# A nanobody interface with a DUF433 domain-containing protein

The target was a DUF433 domain-containing protein, and the sequence used may represent a single domain of it. Its binding site combined short stretches of helix with loops that offered exposed backbone for hydrogen bonding.

Target sequence: MAEDLLALVVADPTVGHGQACIRGTRVPVSVVLDCLADGMSDGEIIAEYPSLTVSGIRAAAAYGARLAREDLVPLRTAP

Starting nanobody (VHH): EVQLLESGGGEVQPGGSLRLSCAASGFTLSRYQMHWYRQAPGKQREWVSTIGDDGYLLYAESVKGRFTISRDNAKNTLYLQMSSLRAEDTAVYYCARSGDYDEPPLVWGQGTLVTVKP

In silico complex, binder last:
Amino acid sequence: MAEDLLALVVADPTVGHGQACIRGTRVPVSVVLDCLADGMSDGEIIAEYPSLTVSGIRAAAAYGARLAREDLVPLRTAP
Amino acid sequence: EVQLLESGGGEVQPGGSLRLSCAASGFTLSRYQMHWYRQAPGKQREWVSTIGDDGYLLYAESVKGRFTISRDNAKNTLYLQMSSLRAEDTAVYYCARSGDYDEPPLVWGQGTLVTVKP
């Protein structure tokens, strides 16, 4: 489950020289994590960033959890 | 060409019901996250509801328990069943599709007017 979610996180060379973003969007993982920290629901986040899906939001959280464990997460480049 | 065409709007009394439809063409509706938004006169467009491509359902707090989003994949049509309508639900309602990576975030329909009379 967590491995499937991490496939949704990609490096986007058009965002901050390859910032981690949600696949299929240009929304940085950091933006999604900030929304979660602000207490926004999935619906509120998707209202602000309609390209996101619920799986994309969970993927951002999974990526943050991996970083908090100080794991290196190899990312693919956004298409 | 991607097109979204809303219908089913009209005038209704408070407490009444309407079902809005959004006929999609140029893409397979079930492959995309779909939304309803609304815009009351003089106000910013606000999110109402979302149905995910895997079927998850999300609603704005102001419409929970009164509105139901659904779709009919065979007809390539999105629906919004509205019940217990209130004056503050008066708005132009828009169907929208989430965009792909290199598209704008939303692809919009033209809207259908719902008026809840006082």

Numbering runs sequentially along each chain and follows no antibody scheme. At the start, the binder's CDR1 and CDR3 met the target's P50–T53 loop, and CDR3 also reached the target's G24–R26 loop. CDR2 and the binder's framework residue W47 lay against the helices.

Every structure described here, and every gain, loss or lack of change, was estimated by computation rather than measured. Each round mutated the working design, meaning the best binder so far, and was judged against it.

## The three CDRs across the site

Round 1 combined Y56W, S98A and Y101R. Y56 had rested on target T53 and V54, S98 had hydrogen-bonded to the backbone of target P50, and Y101 had engaged target D12 and G24–R26. The combination was predicted to be highly damaging. No reliable pose emerged, so the loss could not be traced to any one change.

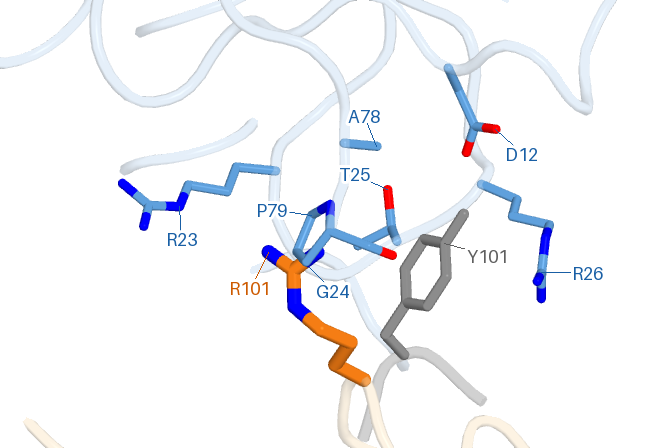
Y101R is overlaid on the earlier pose near target D12 and R23–R26, with the old side chain gray, the new one orange and target residues blue. Throughout, dashed lines are the polar contacts of just the one model drawn; a bond that most other predictions lack is treated as absent in the text.

Round 2 introduced Q33N, Y56E and S98N. All three original residues had hydrogen-bonded to target backbone: Q33 at P50 and L52, Y56 at V54, and S98 at P50. A large predicted loss followed, and the binder could not be placed with confidence. Backbone groups have little freedom to move toward a partner, so altered side-chain reach may have been costly.

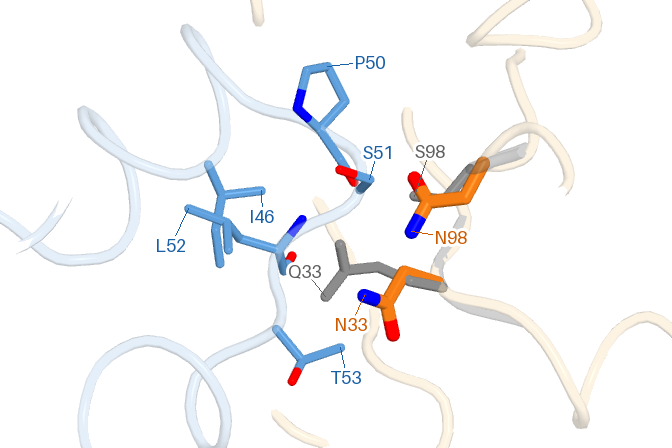
Q33N and S98N are overlaid on the earlier pose beside target I46 and P50–T53.

Round 3 made the single mutation D54E, at a CDR2 position with no lasting target contact. It was predicted to be advantageous and entered the working design. E54 just grazed target S55. Glutamate carries the same charge one carbon farther out, although so faint a contact did not fully explain the gain.

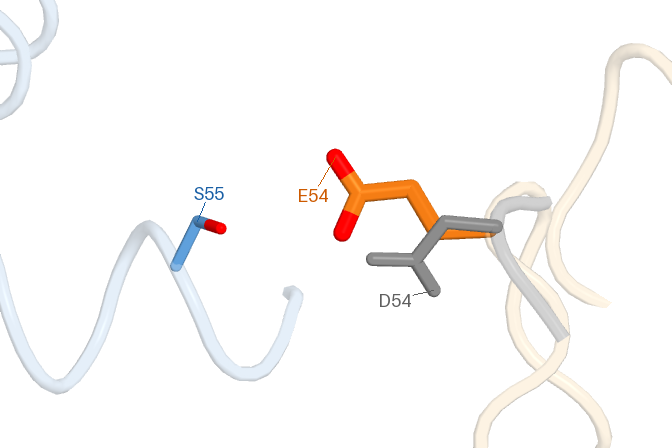
D54E is shown beside target S55.

Round 4 paired G99A with L106D in CDR3. G99 had made no consistent contact, while L106 had leaned on target P50. The pair was expected to hurt badly, and it yielded no dependable pose. A charge beside the nonpolar proline ring could have been responsible, as could the loss of glycine's flexibility.

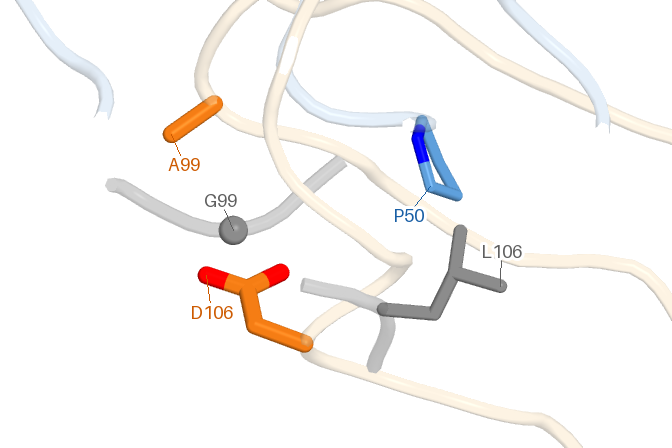
L106D and G99A are superimposed on the earlier pose near target P50.

In round 5, E54T, Y56T and D102L replaced the residues that had brushed target S55, covered target T53 and V54, and formed a salt bridge with target R26, respectively. Together they were computed to be very unfavorable. The binding geometry was uncertain, but removing an aromatic ring and a charge pair at once plausibly weakened separate parts of the interface.

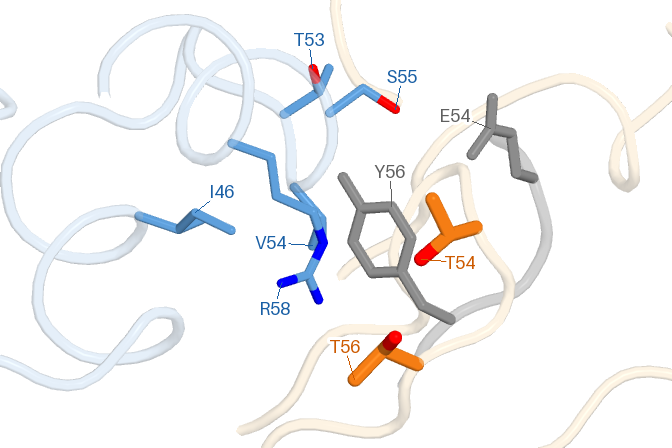
Y56T and E54T appear with target I46, T53–S55 and R58.

## CDR3 and the target loop around P50

Round 6 tested P105I, changing a binder proline that had sat against target P50. The mutation was predicted to diminish binding sharply, and no trustworthy pose was found. Proline restricts its own backbone, so it may have held this version of CDR3 in a useful shape.

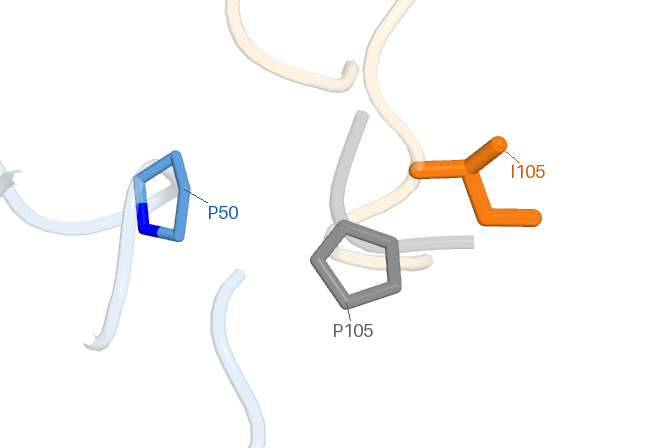
P105I is shown next to target P50.

Round 7 combined P105I with S98R. Both original residues had met target P50, the proline by packing and the serine through a hydrogen bond to its backbone. The pair was predicted to boost binding, and both mutations were carried forward.

R98 hydrogen-bonded to the backbone of target S51 and lay along target S51 and T53, while I105 packed against target P50. Binder H35 gained packing and a hydrogen bond to the backbone of that same proline. Binder Y101 formed a backbone-to-backbone bond with target G24, but gave up its bond to target D12 and its packing against target T25 and R26.

Only S98R separated this variant from that of round 6, so arginine made the difference when I105 was present. Its long side chain probably anchored CDR3 in a slightly different arrangement. Whether isoleucine added anything over proline remained untested.

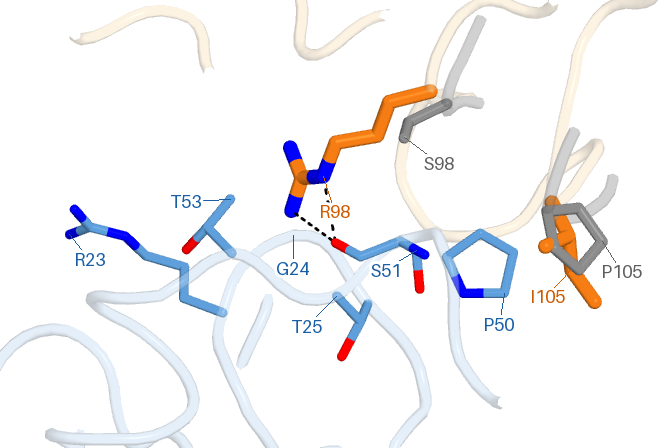
S98R and P105I are shown with target R23–T25, P50, S51 and T53.

## The two target loops and the neighboring helices

Round 8 made D100Q, at a residue that had only skimmed target G24. The result was a predicted loss. Q100 found no stable contact, binder Y101 lost its backbone bond to target G24, and binder D102 lost contacts with target T25 and the backbone of target R26. The effect seemed to spread along CDR3, suggesting that position 100 influenced how its neighbors sat.

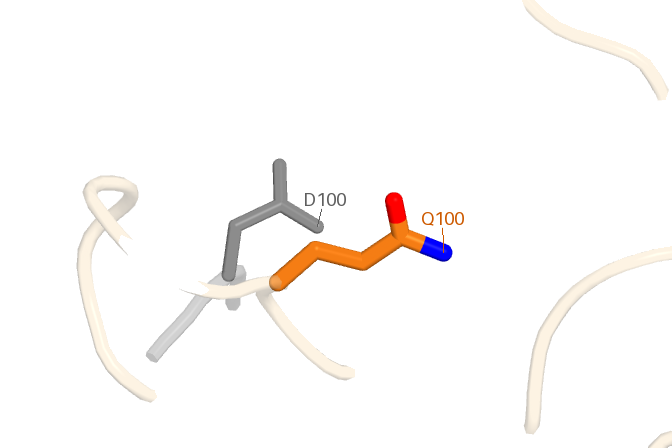
D100Q is shown with no target residue near enough to be drawn.

Round 9 brought together H35N, Y101H and I105F. H35 and I105 had both touched target P50, and Y101 had contacted target G24, R26 and P79. This set was computed to be strongly unfavorable. With both target loops affected and no credible pose to inspect, the cause stayed unresolved.

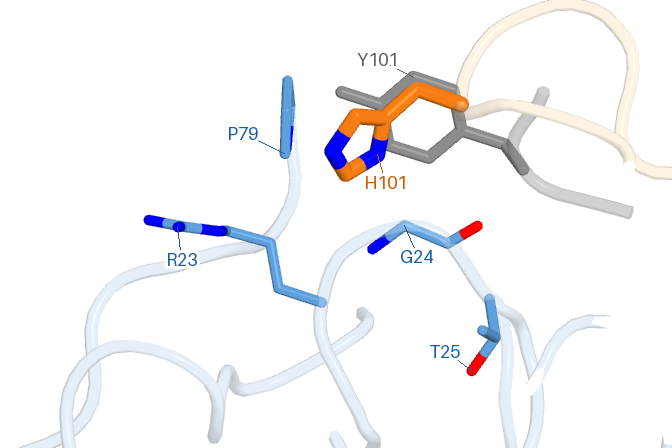
Y101H is laid onto the earlier pose near target R23–T25 and P79.

Round 10 tried R98H and I105Y, where R98 had engaged target S51 and T53 and I105 had met target P50. A steep loss was predicted, with no well-defined pose. Histidine may have lacked arginine's reach, or tyrosine may have crowded the target's proline.

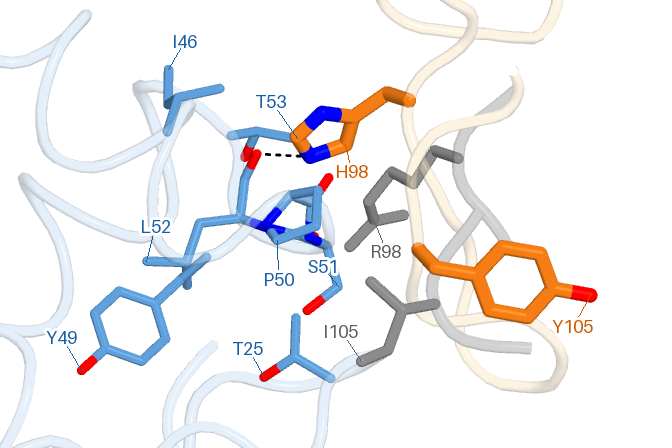
R98H and I105Y appear beside target T25, I46 and Y49–T53.

In round 11, L58F and L106K replaced leucines that had packed against the target, the first at D42 and G43 and the second at P50. They were predicted to be severely damaging, and the binder's placement became uncertain. A bulkier ring against the helix and a charge near the proline were both plausible causes.

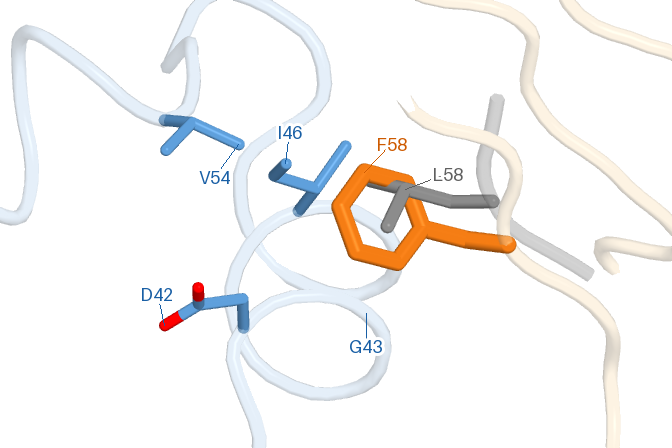
L58F is shown with target D42, G43, I46 and V54.

Round 12 coupled L57I, at a position without regular target contact, with R98S, which replaced the arginine lying on target S51 and T53. The pair was expected to hurt considerably. I57 still made no lasting contact, and S98 returned to the backbone of target P50. Binder Y101 and D102 lost the same contacts as in round 8. This fitted the idea that R98 organized CDR3, although a contribution from L57I could not be excluded.

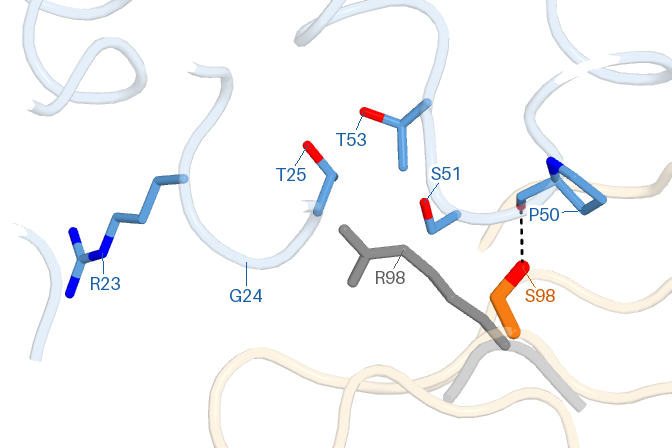
R98S is shown among target R23–T25, P50, S51 and T53.

Round 13 tested Y56W alone. The tyrosine had packed against target T53 and V54 and hydrogen-bonded to the latter's backbone. Tryptophan was predicted to diminish binding greatly, and it left no reliable pose. It is larger than tyrosine and lacks the hydroxyl, so an aromatic ring alone was apparently not enough here.

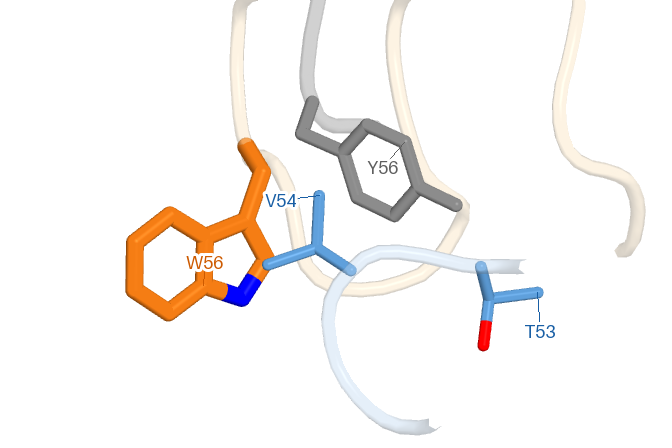
Y56W appears next to target T53 and V54.

Round 14 introduced R98Y and L106F, at residues that had contacted the target at S51 and T53 and at P50, respectively. The outcome was a large predicted loss. Both new rings packed against target P50, and Y98 also touched target S51, but the hydrogen bond to that serine's backbone was gone. Binder Y101 and D102 again lost the contacts described in round 8. Aromatic packing seemed a poor substitute for arginine's bond, though the two mutations were not separated.

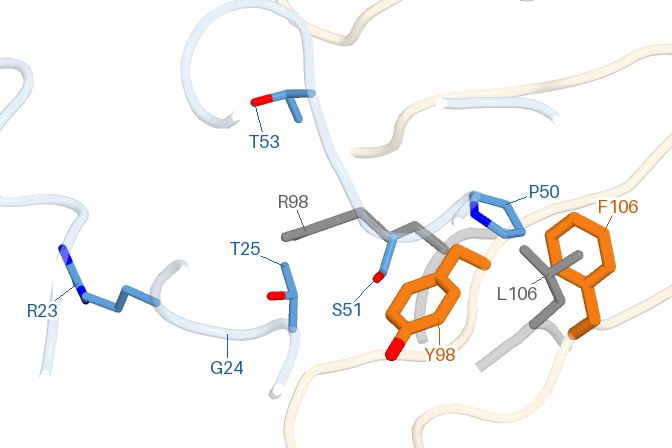
R98Y and L106F are shown near target R23–T25, P50, S51 and T53.

Round 15 made Q33L in CDR1, where glutamine had bonded to the backbone of target P50 and L52 and rested on target T53. It was computed to be highly unfavorable, and the complex had no convincing pose. Leucine is similar in size but its side chain cannot hydrogen-bond, so it probably left those backbone groups without a partner.

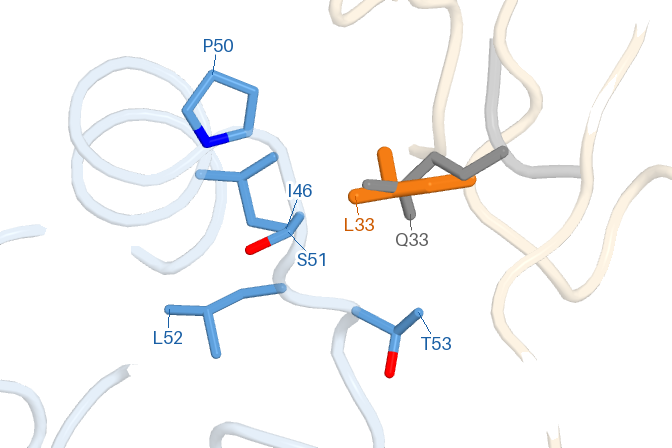
Q33L is shown beside target I46 and P50–T53.

Round 16 restored two starting residues through E54D and R98S. E54 had lightly touched target S55, and R98 had held target S51 and T53. The reversions were predicted to be very damaging, with no secure placement of the binder. As in rounds 6 and 12, serine at binder position 98 appeared to be a poor companion for I105.

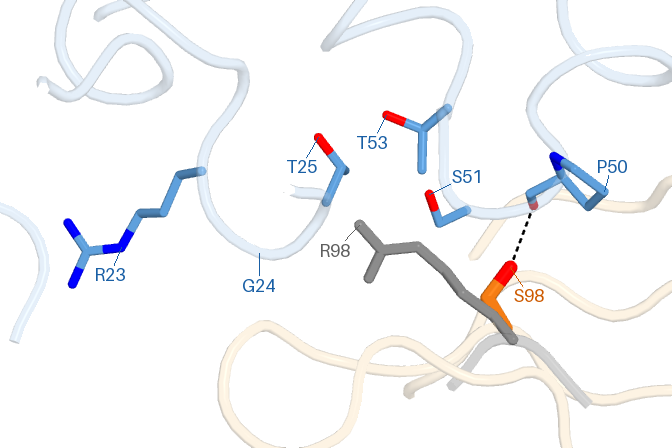
R98S appears with target R23–T25, P50, S51 and T53.

## CDR3 and the rim of the interface

Round 17 combined R31D, D100Y and L106A. R31 had no persistent target contact, D100 had grazed target G24, and L106 had packed against target P50. The trio produced a predicted gain and joined the working design.

Y100 packed against target G24, while D31 and A106 made no regular contact. Binder Y101 gained a hydrogen bond to the backbone of target G24 and recovered its packing on target T25 and R26. Binder D102 lost contacts with the target's T25, S51 and R26 backbone, but kept its salt bridge.

Glycine leaves the backbone open to a flat ring, which made Y100 a plausible contributor, although none of the three mutations was isolated. The result also showed that L106 was dispensable in this setting, so missing leucine packing alone was unlikely to explain the earlier losses involving that position.

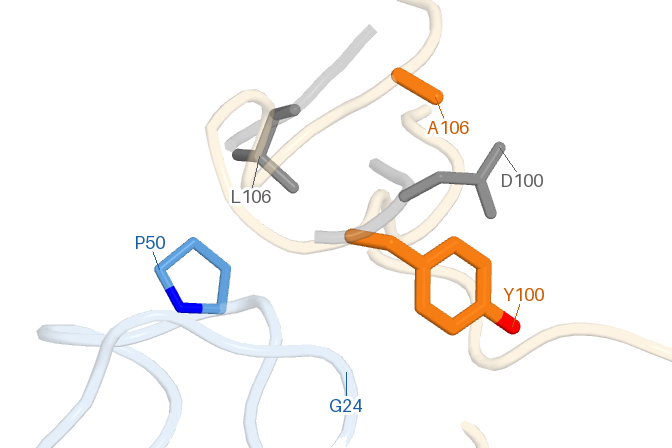
D100Y and L106A are shown with target G24 and P50.

Round 18 paired E54H with R98Q, changing the glutamate at the edge of target S55 and the arginine on target S51 and T53. These mutations were expected to hurt substantially, and no dependable pose resulted. Glutamine is shorter than arginine and uncharged, so it may have failed to anchor CDR3, but E54H could also have mattered.

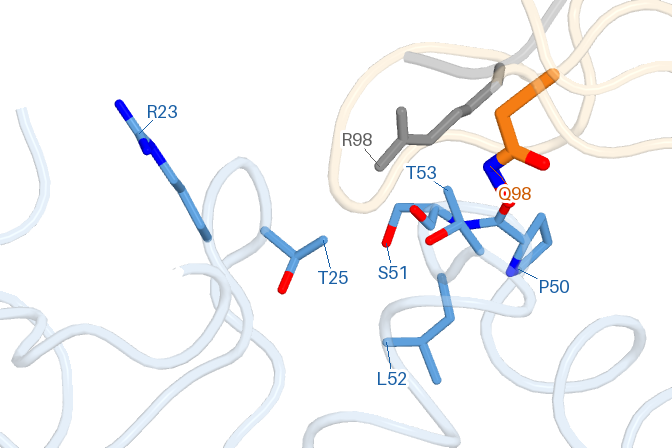
R98Q is shown near target R23, T25 and P50–T53.

Round 19 tested Y101H alone. Y101 had hydrogen-bonded to the backbone of target G24 and packed against target G24, T25, R26 and P79. A large loss was predicted. H101 kept the backbone-to-backbone bond and the packing on target G24 and R26, but lost the side-chain hydrogen bond and the contacts with target T25 and P79. The smaller ring apparently could not span the surface that tyrosine had covered.

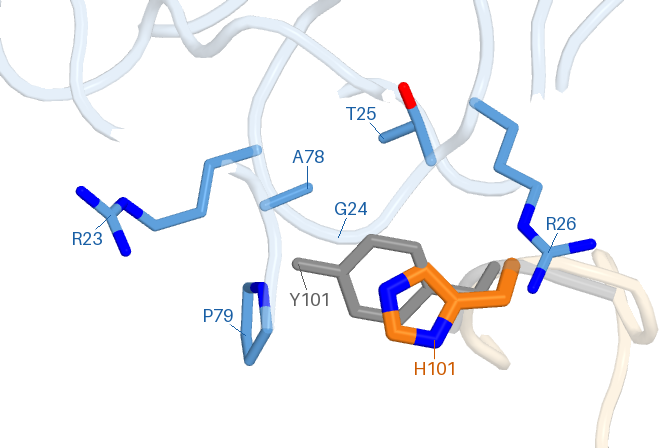
Y101H appears with target R23–R26, A78 and P79.

## The interface as a whole

The best design overall came from round 17. It carried R31D, D54E, S98R, D100Y, P105I and L106A, which together gave a large predicted gain over the start and a confidently modelled interface.

Final sequence: EVQLLESGGGEVQPGGSLRLSCAASGFTLSDYQMHWYRQAPGKQREWVSTIGDEGYLLYAESVKGRFTISRDNAKNTLYLQMSSLRAEDTAVYYCARRGYYDEPIAVWGQGTLVTVKP

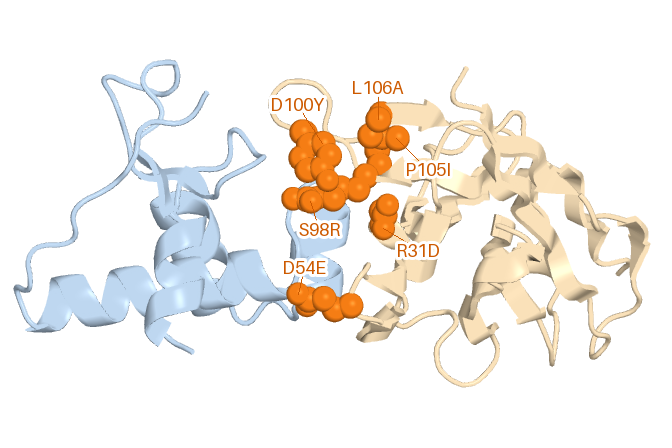
The whole final complex is shown with the target pale blue, the binder pale orange and side chains that differ from the start as orange spheres.

The predictions favored a binder that hydrogen-bonded to the target's exposed backbone and packed closely around those bonds. At the target's P50–T53 loop, this meant glutamine at binder position 33 and arginine at 98, with binder H35, P104 and I105 gathered around target P50. At the target's G24–R26 loop, it meant tyrosine at binder position 101, flanked by Y100 and the salt-bridging D102. Along the helices, tyrosine was favored at binder position 56 and glutamate over aspartate at 54, while binder W47 and L58 supplied nonpolar packing.

The predictions argued most directly against leucine at binder position 33, tryptophan at 56, glutamine at 100, histidine at 101, and I105 without R98. Every variant that replaced R98, put an aromatic ring at 105, or put a charge or ring at 106 also fared poorly, but those changes always came with others and so were less certain warnings.